Exploring a helical minibinder against a UPF0125 protein

The starting design is a minibinder of 92 residues that rests mainly on its second and third helices. Its target is the UPF0125 protein CFH44_00792 from a Pseudomonadota bacterium, or possibly one domain of it. All structures and binding effects described here are computed, not measured.

Target sequence: MTNQDFYNVQVVYALKDTQTVIELQVKPGTTILKAIESSGIKSKHPEIDLENLSVGIFAKLKTPETELQDGDRVEIYRELLVTKKVTKTNSLKVEI

Starting binder: MKKKKEEEEDIAMILYLLETGNMSLEGMRKLYDLLNRVYRRAKKKGKKKKAKEVDLIMSIISQYIVNYYKLDEEDKKEIYSLIRKLIIKLFQ

Backbone model:
Amino acid sequence: MTNQDFYNVQVVYALKDTQTVIELQVKPGTTILKAIESSGIKSKHPEIDLENLSVGIFAKLKTPETELQDGDRVEIYRELLVTKKVTKTNSLKVEI
Amino acid sequence: MKKKKEEEEDIAMILYLLETGNMSLEGMRKLYDLLNRVYRRAKKKGKKKKAKEVDLIMSIISQYIVNYYKLDEEDKKEIYSLIRKLIIKLFQ
Repeated sequence: MTNQDFYNVQVVYALKDTQTVIELQVKPGTTILKAIESSGIKSKHPEIDLENLSVGIFAKLKTPETELQDGDRVEIYRELLVTKKVTKTNSLKVEI
Repeated sequence: MKKKKEEEEDIAMILYLLETGNMSLEGMRKLYDLLNRVYRRAKKKGKKKKAKEVDLIMSIISQYIVNYYKLDEEDKKEIYSLIRKLIIKLFQ
């Protein structure tokens, strides 16, 4: 007996002062990447680079190919703040 | 009545964690999890403004957690200070 035909998930992208939260239904087997694409969040935030995503579920880093579970909170992390430079003399401070 | 007591206990634990100054991964993950309980309760009660405020704090904490080893100690202190201020303001 199947319990669900769809999972309810969130896709969240946070900026300094605000965030975009999109709630959507996905089929079992849907990946993080597919959910992000289906959410339309890139249309609102064109700077999101789908080919170089930093993502997680409930504050745990995951690959974009990770399959979702019902209730998952998918978080898209900003790349430029924390991985831009490896040397402090040439790097930007983290801005939150 | 039981629901209100659980929320007060969650908030008390959040404030206790802030007082200890625990910036470790374990401490911040516990803080994130407690805030998620507050968030879900606010959503269930239809308190959209509070839920949005908690959601933002959770997002900042998640950035801290996933980038923990890329942050130097000065960065950790700055981000933690912001998180602390936002949480204290949330519960005033």

On helix 2, the binder's R29 and Y32 meet a target loop containing F58, A59 and K60, while Y39 and K43 reach the target's Q10 and E23 on neighboring strands. Helix 3 runs from the target's Q19, past R73, to L61 and Y77. Each trial mutates the binder and is compared with the baseline, the best design up to that point.

1. What does Y39W do on helix 2? The binder's tyrosine hydrogen-bonds to the target's Q10. The mutant is predicted to bind more tightly, and it becomes the baseline. Tryptophan packs against Q10 in place of that bond, suggesting that a broad ring covers this part of the strand more usefully than a hydroxyl does.

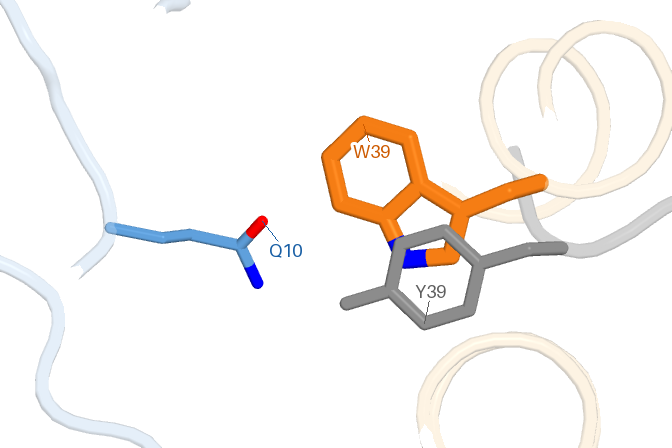
Y39W beside the target's Q10, with the old side chain in gray, the new one in orange and the target in blue. These views use one predicted model apiece and draw its polar contacts as dashes; only those that persist from model to model count as bonds in the text.

2. How does Y32F + N67L fare? The binder's Y32 rests on the target's F58 and A59 and hydrogen-bonds to E75, while N67 lies against the target's L80. The pair is predicted to bind far more weakly. Phenylalanine keeps the packing but has no hydroxyl for E75. Leucine shifts to the target's L81, and the binder's D55 gains a hydrogen bond to Q19. The missing hydroxyl is a plausible cause, though either mutation could contribute.

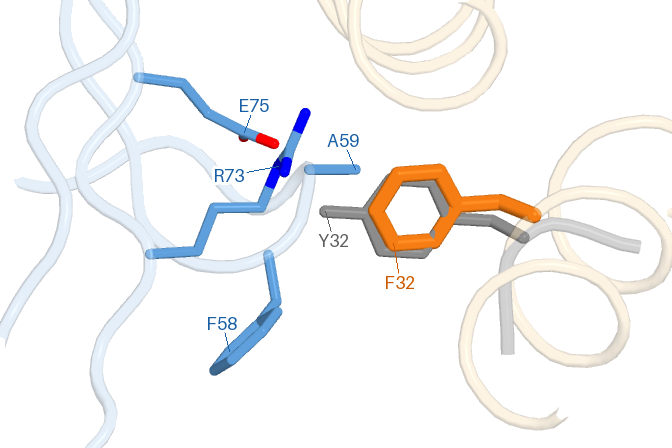
Y32F with the target's F58, A59, R73 and E75.

3. What comes of R29K + N36G? The binder's R29 hydrogen-bonds to the backbone of the target's A59 and packs against A59 and K60; N36 only grazes F58. Predicted binding is much weaker. Neither replacement holds a steady contact, and the binder's K43 loses its salt bridge to E23, although W39 picks up F58 and D55 bonds to Q19. Lysine may be a poor substitute for arginine's hydrogen-bonding head, and glycine may loosen the helix.

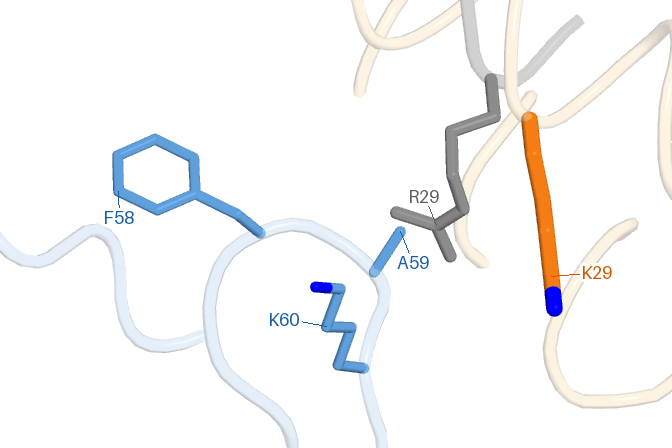
R29K beside the target's F58, A59 and K60.

4. What happens with K43A + K70V? The binder's K43 forms a salt bridge with the target's E23, whereas K70 has no lasting contact. This version is predicted to bind more weakly. Neither new side chain engages the target. Losing the charge pair is the simplest explanation, but the two mutations are not tested separately.

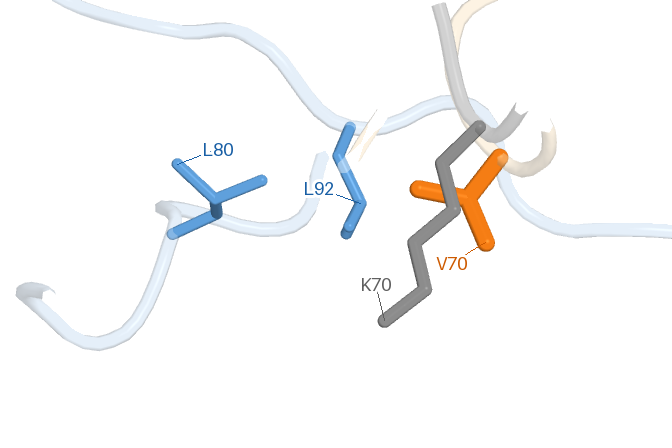
K70V with the target's L80 and L92.

5. How does helix 3 respond to D55P? The binder's aspartate hydrogen-bonds to the target's Q10 and holds R73 through both a salt bridge and a backbone hydrogen bond. The mutant is expected to bind far more weakly. Backbone bonds now link this position to Q19 and R73, but the aspartate's side-chain contacts are gone, as is the bridge from the binder's K43 to E23. Proline lacks the amide hydrogen a helix needs, so it probably distorts this stretch.

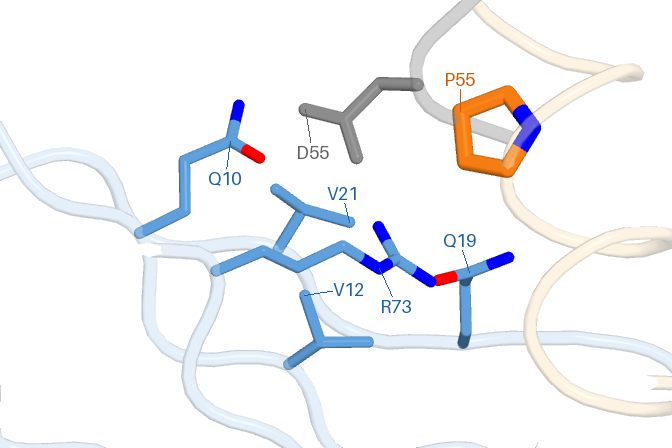
D55P among the target's Q10, V12, Q19, V21 and R73.

6. What is the effect of S59A? The binder's serine hydrogen-bonds to the target's Q19 and R73. With alanine, the design is predicted to bind more weakly. The methyl group only brushes the target's V12, A14 and R73, and the binder's R29 comes away from K60. Since this mutation simply removes a hydroxyl, those hydrogen bonds appear to be worth having.

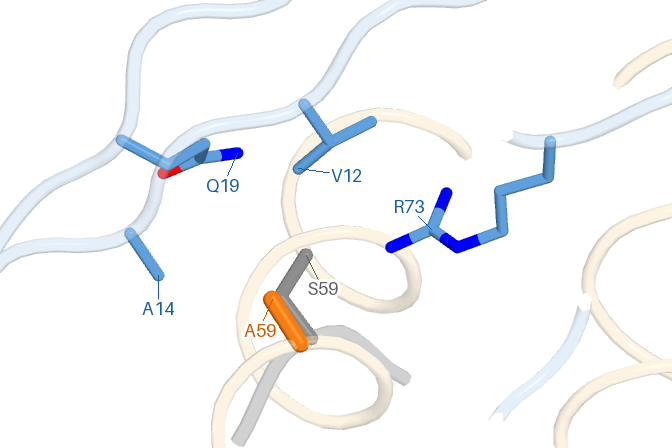
S59A with the target's V12, A14, Q19 and R73.

7. What does Q63N change? The binder's glutamine packs against the target's Y77. Binding is predicted to be weaker. Asparagine offers the same amide on a side chain one carbon shorter, and makes only glancing contact with the target's A14, Y77 and R78. It probably lacks the reach to settle against the ring.

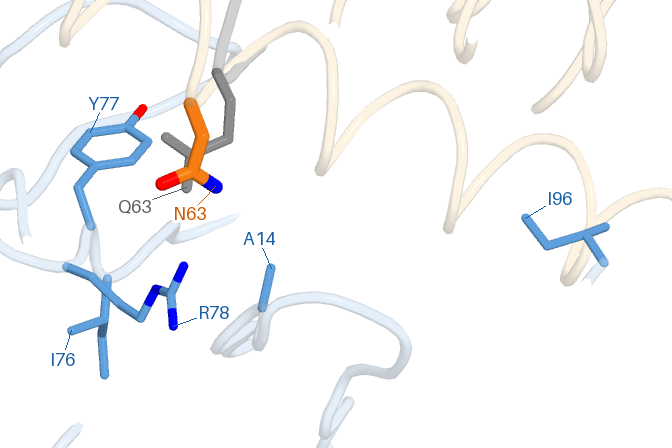
Q63N near the target's A14, I76, Y77 and R78.

8. Where does R29D + R40W lead? The binder's R29 grips the target's loop at A59 and K60, and R40 just skims F58. The combination is predicted to bind much more weakly. Aspartate forms a salt bridge with the target's K60 but gives up the backbone bond to A59. Tryptophan finds no steady partner, and the binder's L56 leaves Q19. The new charge pair apparently cannot offset what the two mutations cost.

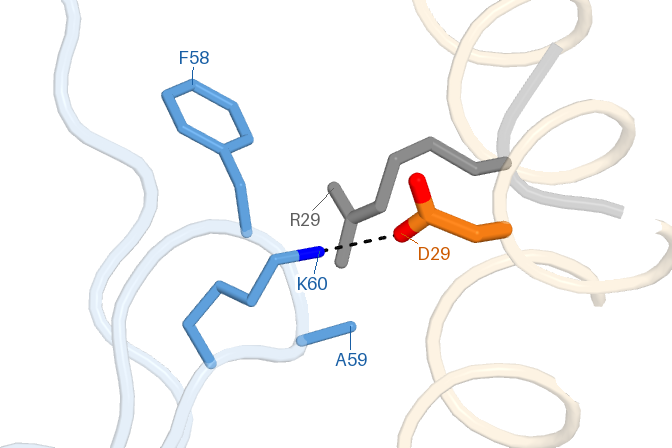
R29D beside the target's F58, A59 and K60.

9. And R29F on its own? This replaces the arginine that packs along the target's loop and bonds to the backbone of A59. The prediction is for far weaker binding, and the complex cannot be modelled with confidence, so there are no new contacts to read. A phenyl ring cannot donate that hydrogen bond. Together with the lysine and aspartate trials, this suggests that the loop suits a long side chain with arginine's spread of donors.

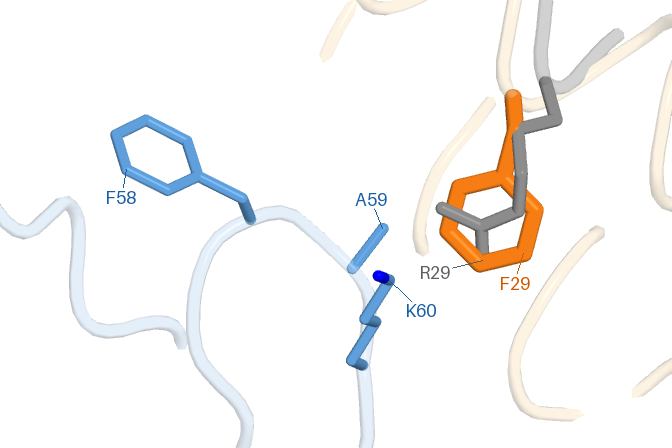
R29F with the target's F58, A59 and K60.

10. What about D55S + S62P? The binder's D55 engages the target's Q10 and R73, and S62 sits against the target's A59. Together they are predicted to bind far more weakly. The new serine hydrogen-bonds to Q19 and R73 and keeps the backbone bond to R73, while proline packs on A59 and Y77. Those contacts look reasonable. A proline inside helix 3 is the likelier problem, though this trial cannot separate the two.

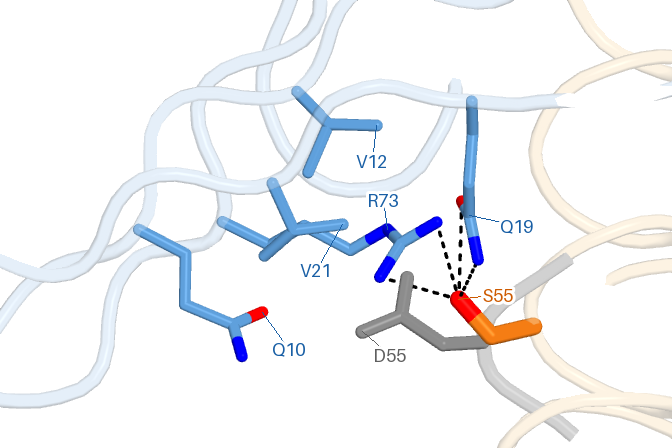
D55S among the target's Q10, V12, Q19, V21 and R73.

11. How does Y32W compare with the baseline? The binder's tyrosine lays its ring on the target's F58 and A59 and offers its hydroxyl to E75. Tryptophan is predicted to bind much more weakly, with no reliable placement on the target. The larger ring may not fit here, and its donor would point in a different direction from tyrosine's.

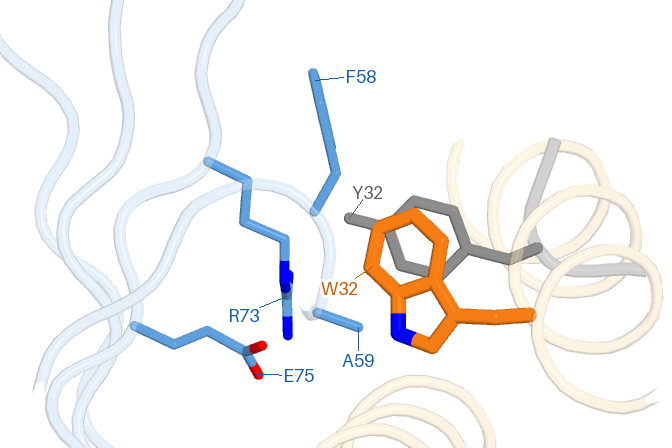
Y32W with the target's F58, A59, R73 and E75.

12. What follows from D55E? The binder's aspartate bonds to the target's Q10 and pairs with R73. This mutant is expected to bind more weakly. Glutamate keeps the Q10 bond and the backbone bond to R73, and packs on the target's V21. However, the salt bridge disappears and the carboxylate ends up near the target's E23. The extra carbon seems to carry the charge away from an attractive neighbor and toward a repulsive one.

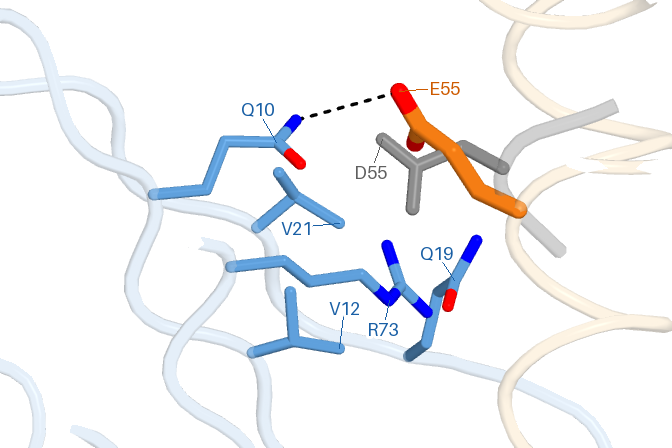
D55E among the target's Q10, V12, Q19, V21 and R73.

13. What does N67M bring? The binder's asparagine, far along helix 3, lies against the target's L80. Computed binding is weaker. Methionine packs on the target's V82 instead. That looks like a sensible hydrophobic pairing, so the contacts do not explain the result.

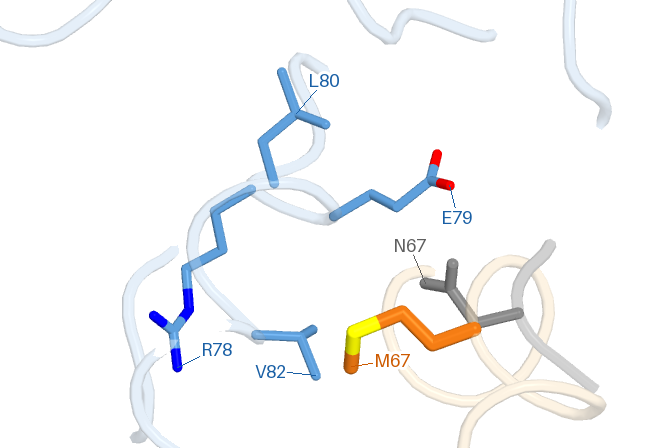
N67M near the target's R78, E79, L80 and V82.

14. How does K52P + I60L turn out? The binder's K52 lightly touches the target's Q19, and I60 packs on the target's I96. The double mutant is predicted to bind far more weakly. Proline still grazes Q19, but leucine has no steady contact. On helix 2, W39 loses the target's Q10 and K43 loses E23. These more distant losses suggest that the binder shifts, perhaps because proline alters helix 3, though leucine may share the responsibility.

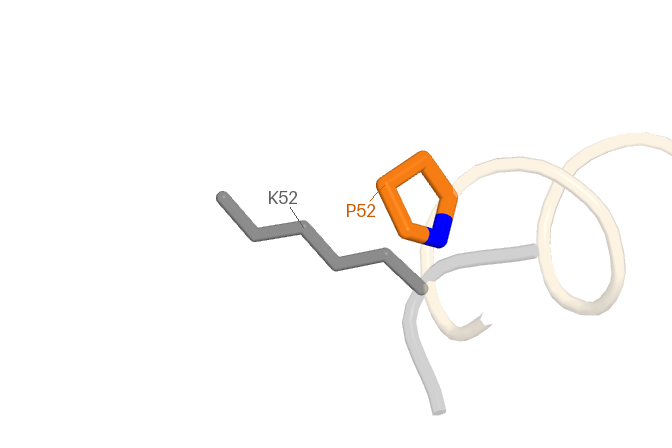
K52P, with no target residue close enough to be drawn.

15. What does S59D do between the target's Q19 and R73? The binder's serine hydrogen-bonds to both. Aspartate is predicted to bind much more weakly and yields no trustworthy model of the complex. A carboxylate might seem a natural partner for R73, but the target's V12, A14 and E75 are also nearby. A bulkier, charged group may be hard to bury among hydrophobic side chains and another acid.

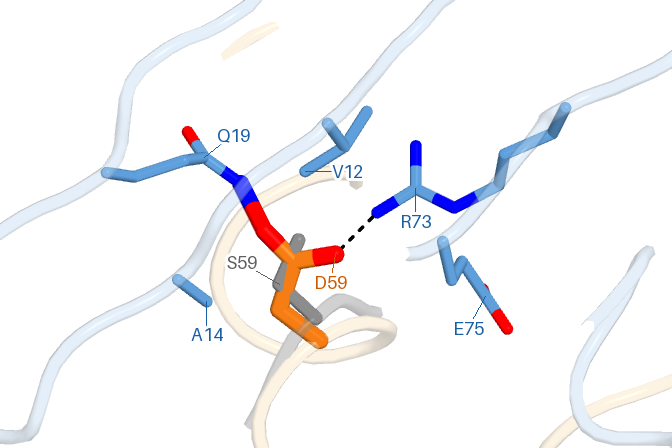
S59D with the target's V12, A14, Q19, R73 and E75.

16. What is the result of L56I + S59Q? The binder's L56 packs on the target's Q19, while S59 bonds to Q19 and R73. Predicted binding is far weaker. Isoleucine keeps the Q19 contact, and glutamine packs on the target's V12 and A14 without either of serine's hydrogen bonds. Isoleucine's share is unknown, but all the replacements for S59 fit the idea that this spot prefers a small, neutral hydroxyl.

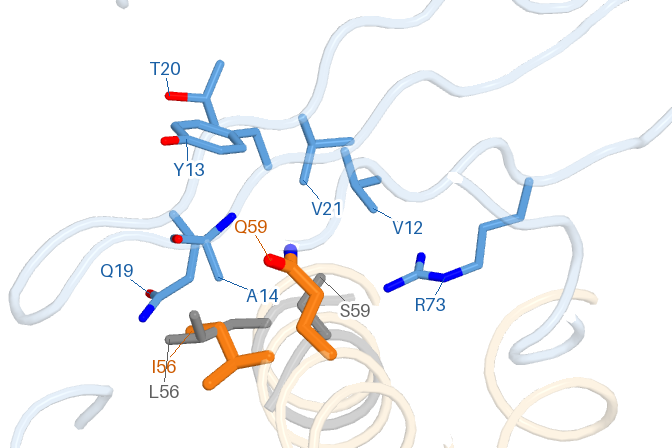
L56I + S59Q with target residues including V12, A14, Q19, V21 and R73.

17. What happens on helix 2 with N36E + R40M? Both original binder residues make only slight contact with the target's F58. The pair is expected to bind far more weakly, and its position on the target is uncertain. The old contacts are too light to explain this. Adding an acid and removing a base does make this face more negative, which may suit it poorly to a site containing the target's E23 and E75.

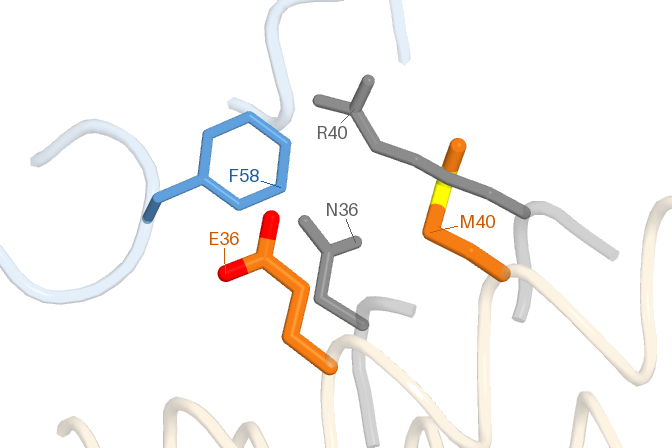
N36E + R40M beside the target's F58.

18. How does D55S + V66I perform? The binder's D55 bonds to the target's Q10 and forms a salt bridge with R73, while V66 packs on the target's A59, L61 and Y77. The pair is predicted to bind more tightly and becomes the new baseline. Serine hydrogen-bonds to Q19 and R73, retaining the backbone bond, and isoleucine packs on L61 and Y77. A compact polar group and a slightly larger hydrophobic one may each fit better, but neither is tested alone. The salt bridge is evidently dispensable here, which also points toward proline as the trouble in trial 10.

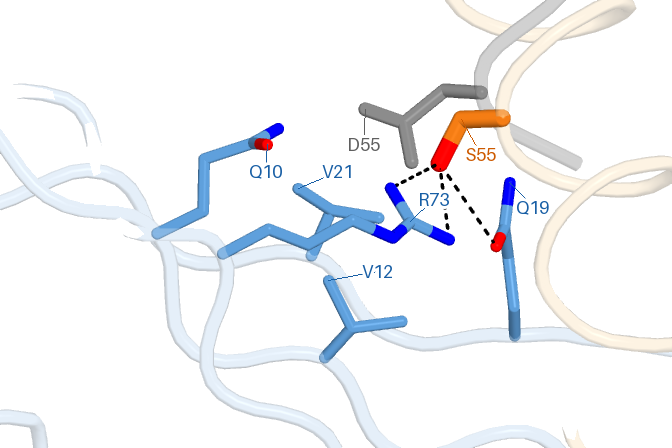
D55S with the target's Q10, V12, Q19, V21 and R73.

19. What does Y32R + D75L do to this baseline? The binder's Y32 packs on the target's F58 and A59 and hydrogen-bonds to R73 and E75. Its D75, on helix 4, has no regular contact. The mutant is predicted to bind much more weakly, with no dependable bound structure. Arginine would give up the ring and bring positive charge near the target's R73. That fits the other Y32 trials, though an effect of D75L cannot be excluded.

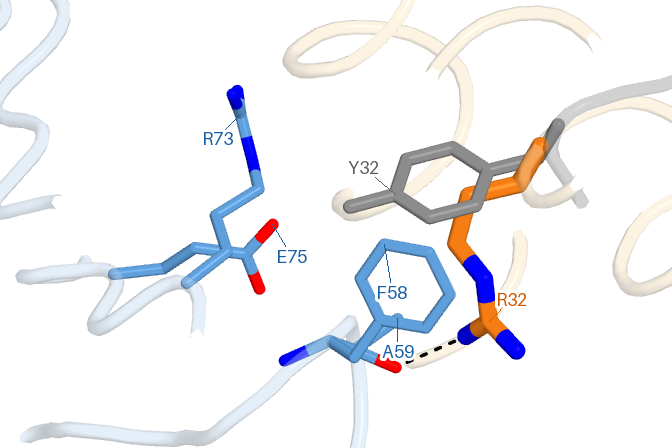
Y32R with the target's F58, A59, R73 and E75.

The best design overall comes from trial 18 and carries Y39W + D55S + V66I. It is predicted to bind far more tightly than the starting design, and its interface is modelled with confidence.

Final binder: MKKKKEEEEDIAMILYLLETGNMSLEGMRKLYDLLNRVWRRAKKKGKKKKAKEVSLIMSIISQYIINYYKLDEEDKKEIYSLIRKLIIKLFQ

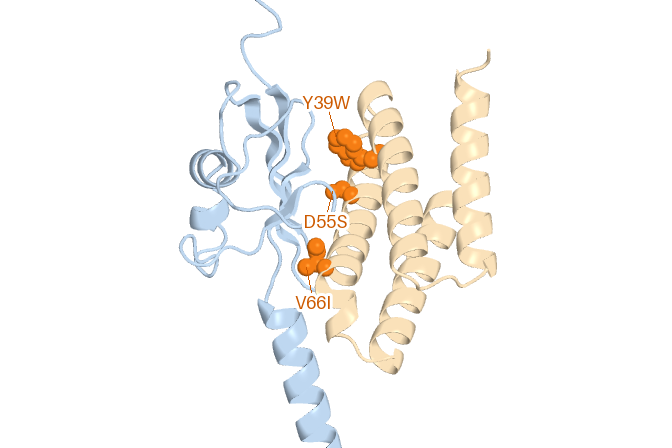
The final complex, with the target in pale blue, the binder in pale orange and side chains that differ from the start as orange spheres.

So what does this target want? On the binder's helix 2, the predictions favor arginine at 29, bonding to the backbone of the target's F58 and A59, and tyrosine at 32, packing on that loop while its hydroxyl reaches R73 and E75. They favor tryptophan at 39 against the target's Q10 and, less certainly, lysine at 43 opposite E23.

On helix 3, they favor small hydroxyl side chains at 55 and 59 for the target's Q19 and R73, glutamine at 63 to reach Y77, and isoleucine at 66 against L61 and Y77. The support for 55 and 66 comes from the two together.

The predictions argue against prolines in helix 3, a long acid at 55 near the target's E23, charge or bulk at 59, and replacing R29 or Y32. Hydrophobic replacements at 67 bring no predicted benefit, and N36 and R40 seem best kept, although they are only changed in paired mutations.